The target is EIIAB-Man from an uncultured Clostridium species.

Target sequence: MVSIIIATHGKLAEGLLDSLEFITGMKDNIRTLSLERSMDVTEYGRILSDTVKEMDDLSGVIVFTDLFLASPYNQAVLGYRNIGKDDKYYVVSGVNLPMLIEAVNLRAMGKDISEIVAEAVENGKEGIHNFMGEYGQSLSVS

Starting minibinder: SDEEEQRRFLELAKRNYEQTKAQSREITAGSDLSEEEKAEVEADALEEQRQVWVEFFAGYGEDAEALIAEYERLIQ

Predicted complex (target, then binder):
Amino acid sequence: MVSIIIATHGKLAEGLLDSLEFITGMKDNIRTLSLERSMDVTEYGRILSDTVKEMDDLSGVIVFTDLFLASPYNQAVLGYRNIGKDDKYYVVSGVNLPMLIEAVNLRAMGKDISEIVAEAVENGKEGIHNFMGEYGQSLSVS
Amino acid sequence: SDEEEQRRFLELAKRNYEQTKAQSREITAGSDLSEEEKAEVEADALEEQRQVWVEFFAGYGEDAEALIAEYERLIQ
């Protein structure tokens, strides 16, 4: 089973997992790692690396992070250096519920991890709509 | 190849450094921070990027020293 880690500043990861379970009923093989205000970033990175190693079983690991190029993302990127040659490892920033929902659905269907990541990213983008912007686009087409 | 992978990571690391600079400026642009405080936020973010990629390249064994030197040259 593909492993999922949600790694964010503060309690966002826990909130995302809570909502994901509420919507889908799924929480299996999903871990959260919250960077707290008082945490040393290097220690956070060590814990993240250990969590990846603990969860990895050749199906691969996806680390979903909040802000691009911020500490959770940066530490996850650094963690690539600790991955075995037969293991698969993906880091995705900008996590949202549509992204996570797609990831757990495709994982449940037995999809390959690279496909899961690509489709999760696309579903995360497709789940974002600006009501007034779309209203304006409809007027332009007409 | 290992050489192509190393080159691709160097390109990515340089790009991420410039992206960090731009993102930090965007984050602080509308804030109440002084120009000195904005510069400190940017400097801290860039130093984190540098430390992460230096440690990343340190994992390349015999090539590490050369990769780190090239990376640091690229971000000057």

All structures and all shifts in binding described here come from prediction, with nothing measured.

## Trial 1

Problem: How does the starting binder fare with F to I at position 9 and Q to L at position 19, both in helix 1?

Solution: It is predicted to bind far worse. Originally, binder F9 rests against target Y80, and binder Q19 against target F68. The variant cannot be placed reliably, so its contacts are unknown and neither change can be singled out. The starting design remains the running best.

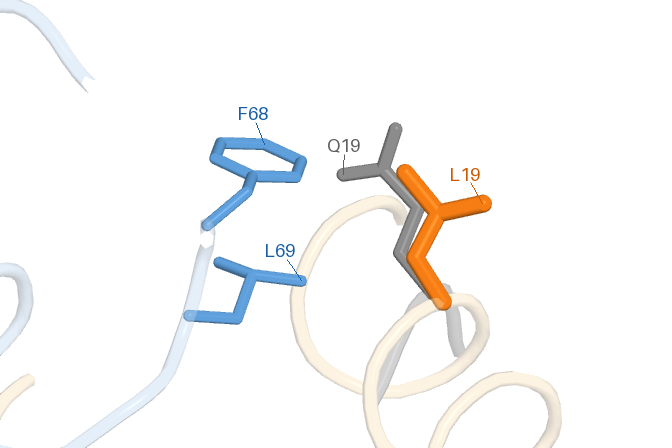
Q to L at position 19 is shown near target F68 and L69, with the old side chain gray, the new one orange and target residues blue. Each close-up shows one of several predicted models, with close polar atoms joined by dashes; some don't hold up in repeat predictions, and the text doesn't count them.

## Trial 2

Problem: What follows from K to R at position 38 and G to S at position 59, both in helix 2?

Solution: The result is a predicted gain, and both changes enter the running best. Binder G59 offers target R81 only a backbone hydrogen bond, whereas serine both hydrogen-bonds to R81 and lies against it. Position 38 has no lasting target contact either way, so serine is the likelier cause, though it is not tested alone.

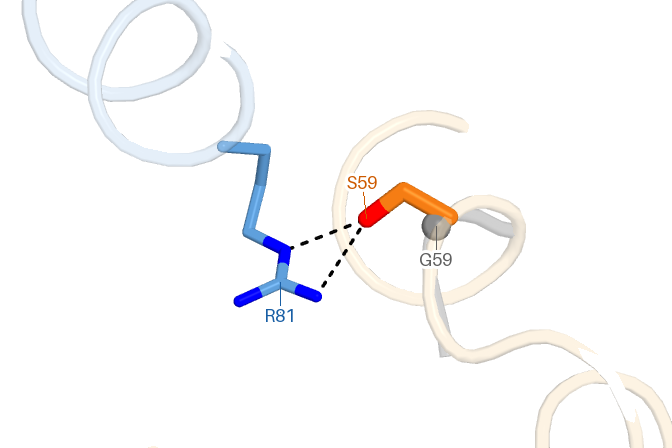
G to S at position 59 is shown beside target R81.

## Trial 3

Problem: The running best receives K to P at position 21, Q to I at position 23, S to T at position 24 and Q to L at position 49. What happens?

Solution: This variant is expected to be a stronger binder, and all four changes are kept. Binder position 23 trades a hydrogen bond to the target's F68 backbone for nonpolar contact with F68 and L69. Position 49 likewise stops hydrogen-bonding to target N74 and leans against it. Positions 21 and 24 make no stable contact.

Elsewhere, binder E5 gains a hydrogen bond to target Y80, while binder E48 switches a hydrogen bond from target N74 to Q75 and meets V41. Covering the target's greasy loop plausibly helps, but no change is isolated.

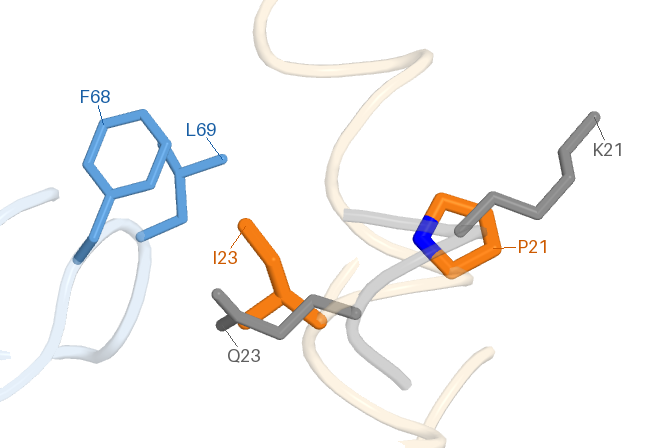
Q to I at position 23 and K to P at position 21 appear with target F68 and L69.

## Trial 4

Problem: What is the effect of F to I at position 9, N to W at position 16, V to H at position 52 and F to W at position 56?

Solution: A large loss is predicted, and the variant is dropped. In the running best, binder F9 touches target Y80, and binder N16 touches target L69. Binder V52 and F56 together cover target N74, V77, L78 and Y80. Bulkier rings may crowd these surfaces, but no dependable placement emerges to confirm it.

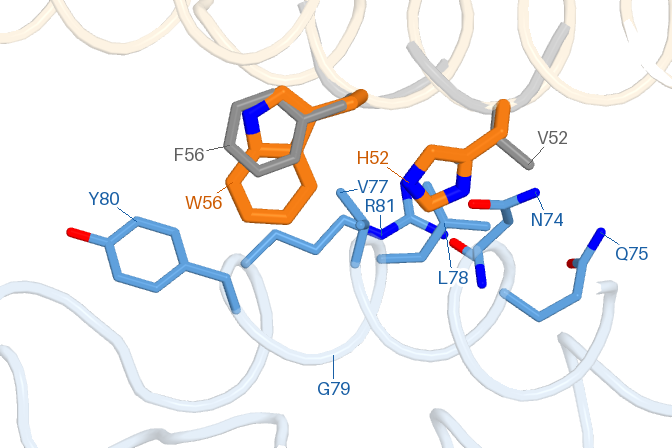
F to W at position 56 and V to H at position 52 are overlaid on the earlier design's pose, near target N74, V77, L78 and Y80.

## Trial 5

Problem: How do E to S at position 5 and E to A at position 11, both in helix 1, affect the running best?

Solution: The variant is predicted to bind worse and is set aside. Binder S5 loses the glutamate's hydrogen bond to target Y80, probably because it is too short, and binder V52 leaves target V77. Position 11 has no lasting contact before or after, which points toward position 5.

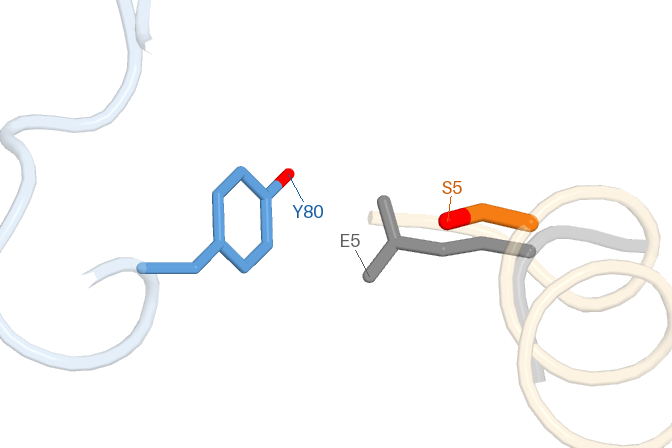
E to S at position 5 is shown with target Y80.

## Trial 6

Problem: What comes of I to Q at position 23, E to K at position 48, L to Q at position 49 and Y to F at position 71?

Solution: A much weaker binder is expected, so the running best stands. Binder Q23 regains its hydrogen bond to the target's F68 backbone but loses L69, and binder Q49 only grazes target L69 and N74. Binder K48 loses the glutamate's contacts with target V41, S71 and Q75, perhaps because lysine cannot accept hydrogen bonds. Position 71, in helix 3, stays off the interface.

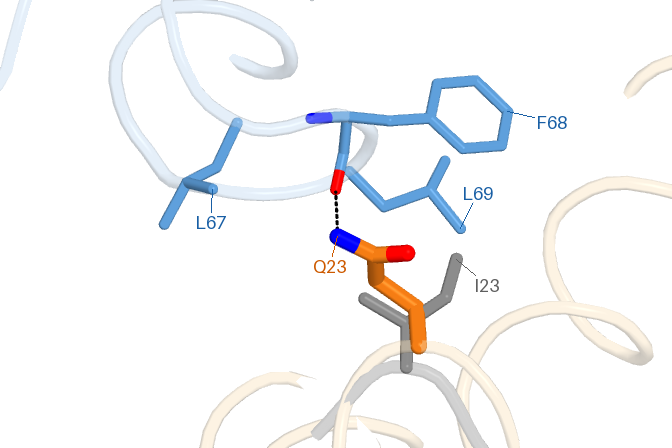
I to Q at position 23 appears beside target L67, F68 and L69.

## Trial 7

Problem: What happens with E to A at position 11 and A to E at position 22?

Solution: Predicted binding is essentially unchanged, and neither change is kept. Neither helix 1 position holds a target contact before or after. This strengthens the inference that position 5 accounts for the loss in trial 5.

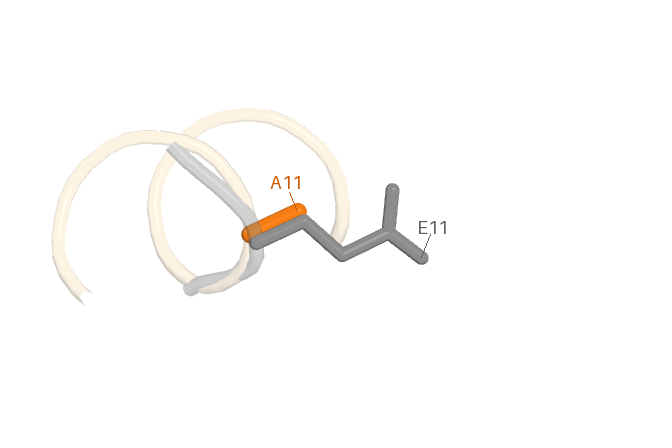
E to A at position 11 is shown, with no target residue near enough to draw.

## Trial 8

Problem: Helix 1 takes A to E at position 22, E to R at position 26 and I to L at position 27. What is the outcome?

Solution: The design is predicted to bind better and becomes the running best, with all three changes. Binder L27 sits against target L67, as isoleucine does, while positions 22 and 26 have no regular target partner. Leucine may fit better or favor the helix, but the contacts do not explain the gain.

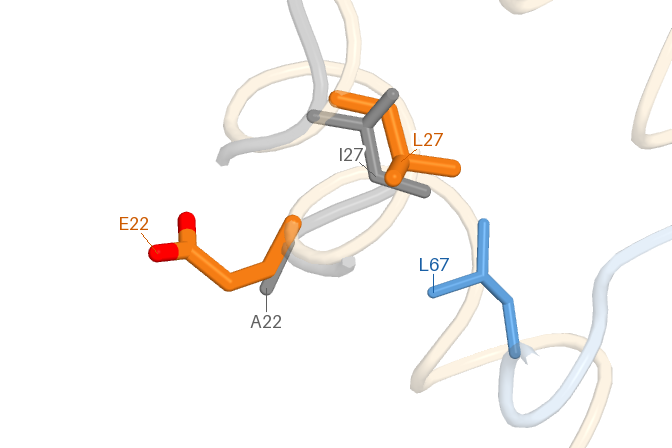
I to L at position 27 and A to E at position 22 appear with target L67.

## Trial 9

Problem: How does the running best respond to E to Q at position 5, E to W at position 48, V to I at position 52 and E to Y at position 55?

Solution: The predicted loss is large, and nothing is carried forward. The binder gives up three glutamates: E5 bonds to target Y80, E48 to target S71 and Q75, and E55 forms a salt bridge with target R81. Their removal may matter, as may extra bulk at position 52, but the variant's placement is too uncertain to tell.

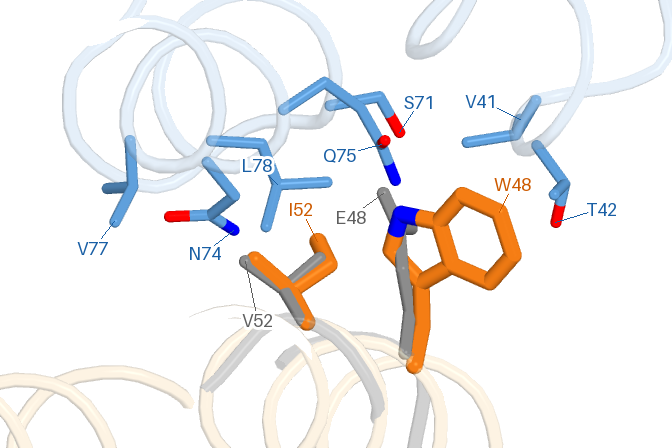
E to W at position 48 and V to I at position 52 are overlaid on the earlier design's pose, near target V41, S71, N74, Q75 and L78.

## Trial 10

Problem: What do F to N at position 9 and V to A at position 52 do?

Solution: The variant is expected to be a far weaker binder and is discarded. Binder N9 loses target Y80, and binder A52 keeps target L78 but no longer reaches N74 or V77. The binder's E48 bond to target Q75 and E55 salt bridge to target R81 also vanish. Reduced nonpolar surface probably loosens the fit, although binder Y60 now touches target R81.

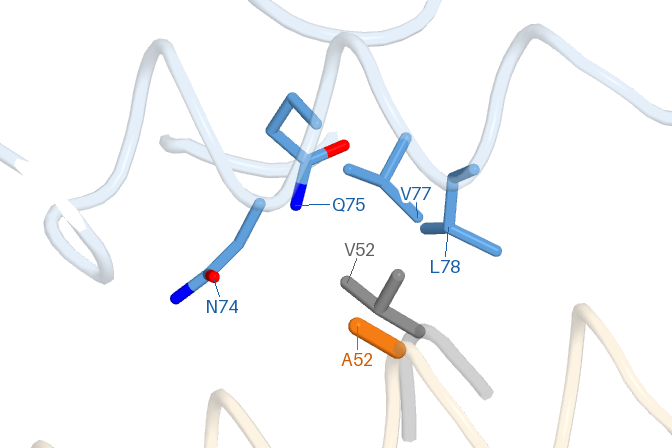
V to A at position 52 is shown with target N74, Q75, V77 and L78.

## Trial 11

Problem: What results from E to Y at position 5 and E to D at position 55?

Solution: This pair brings a predicted loss and is not kept. Binder Y5 lacks the hydrogen bond to target Y80. Binder D55 still touches target L78 but loses the R81 salt bridge, suggesting that reach matters as well as charge. Binder F9 and F56 also part from target Y80 and V77, respectively.

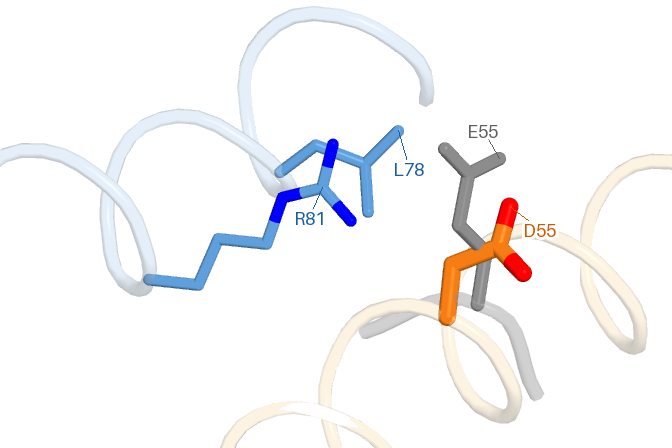
E to D at position 55 appears beside target L78 and R81.

## Trial 12

Problem: The changes are F to G at position 9, I to L at position 23, E to D at position 48 and E to R at position 55. How does the design fare?

Solution: It is predicted to bind much worse, leaving the running best in place. Binder L23 preserves contact with target F68 and L69, but G9 and D48 lose their target partners. Binder R55 keeps target L78 but cannot form a salt bridge with the like-charged R81. New bonds from binder E5 and S59 to target R81 apparently fail to compensate.

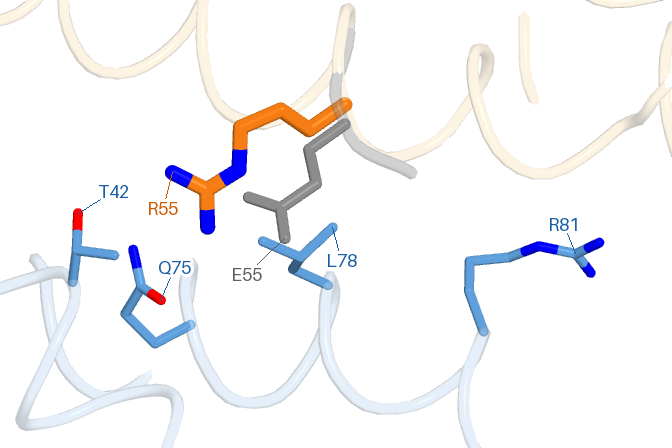
E to R at position 55 is shown with target T42, Q75, L78 and R81.

## Trial 13

Problem: What happens when helix 2 takes E to K at position 48, E to K at position 55 and F to R at position 56?

Solution: A large predicted loss rules the variant out. The binder docks differently, and none of the three positions keeps a stable contact. Positive charges plausibly suit neither target R81 nor the V77 and Y80 surface that binder F56 covers in the running best.

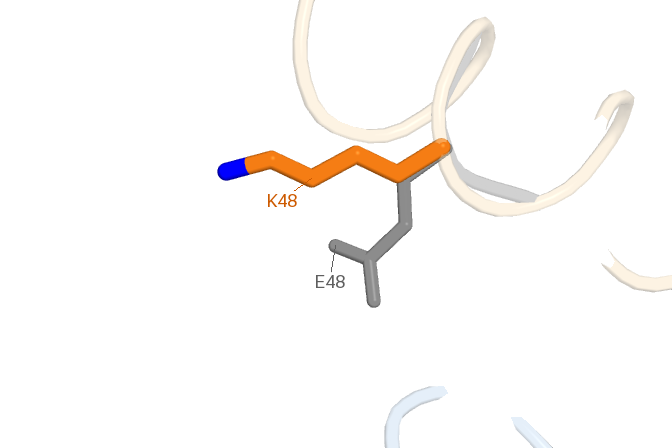
E to K at position 48 is shown with the old binder laid onto the new pose and no target residue near enough to draw.

## Trial 14

Problem: What follows from E to L at position 5, F to Y at position 9, T to W at position 20 and W to M at position 53?

Solution: The variant is expected to be a much weaker binder and is dropped. Beforehand, binder E5 and F9 engage target Y80, binder T20 brushes target L69, and binder W53 lies against target V77. With no trustworthy model of the new complex, the cause stays open.

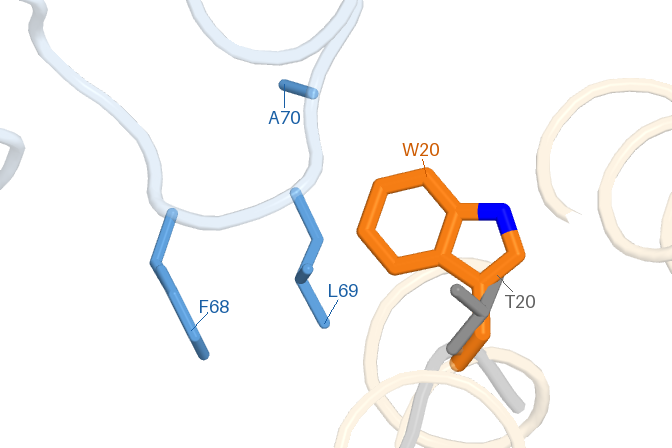
T to W at position 20 appears with target F68, L69 and A70.

## Trial 15

Problem: How do E to Y at position 5, F to W at position 9 and F to Q at position 56 affect the design?

Solution: They bring a large predicted loss, so the running best holds. Binder W9 still meets target Y80, but binder Y5 does not. Binder Q56 only skims target V77, L78, Y80 and R81, suggesting that a polar amide poorly replaces the phenyl ring on this largely nonpolar patch.

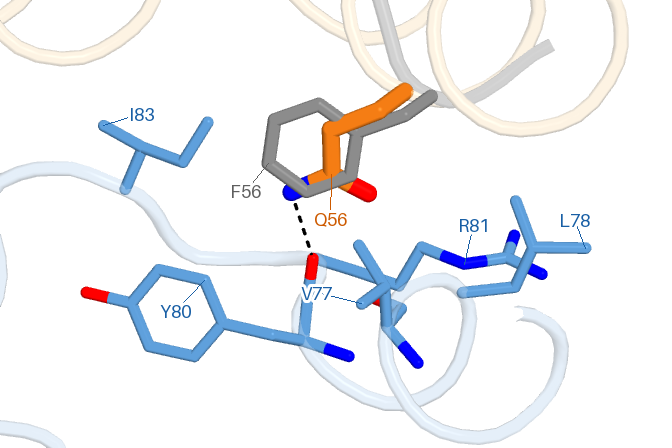
F to Q at position 56 is shown with target V77, L78, Y80, R81 and I83.

## Trial 16

Problem: What is the effect of N to L at position 16, S to D at position 59 and I to L at position 75?

Solution: The design is predicted to bind far worse and is not adopted. Binder L16 adds target F68 to its L69 contact, and binder D59 stays against target R81, adding a salt bridge and a backbone hydrogen bond. Position 75, in helix 3, remains off the interface. Although binder Q19 loses target L69, the contacts do not account for so large a loss.

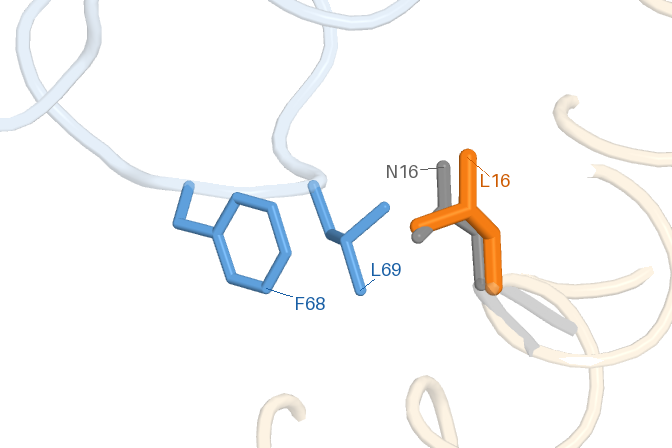
N to L at position 16 appears beside target F68 and L69.

## What the predictions favor

The best design comes from trial 8, includes the changes from trials 2 and 3, and is predicted to bind far better than the start, with a confidently modelled interface.

Final sequence: SDEEEQRRFLELAKRNYEQTPEITRRLTAGSDLSEEERAEVEADALEELRQVWVEFFASYGEDAEALIAEYERLIQ

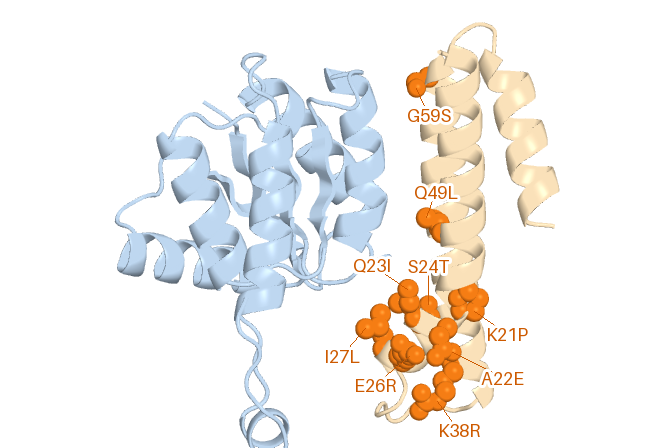
The final complex shows the target in pale blue, the binder in pale orange and side chains that differ from the start as orange spheres.

Along the target's L67, F68 and L69 loop, the predictions favor nonpolar binder I23 and L27, with N16 and Q19 retained. Across target N74, V77, L78 and Y80, they favor aliphatic binder L49 and V52 and aromatic F9, W53 and F56.

Binder glutamates supply the main polar links: E5 to target Y80, E48 to target S71 and Q75, and E55 to target R81, which also contacts the small binder S59.

The predictions argue against shortening those glutamates, placing positive charge at binder positions 48, 55 or 56, shrinking F9 or V52, and adding bulky rings at the interface. Because the changes come in groups, each single-position preference remains an inference.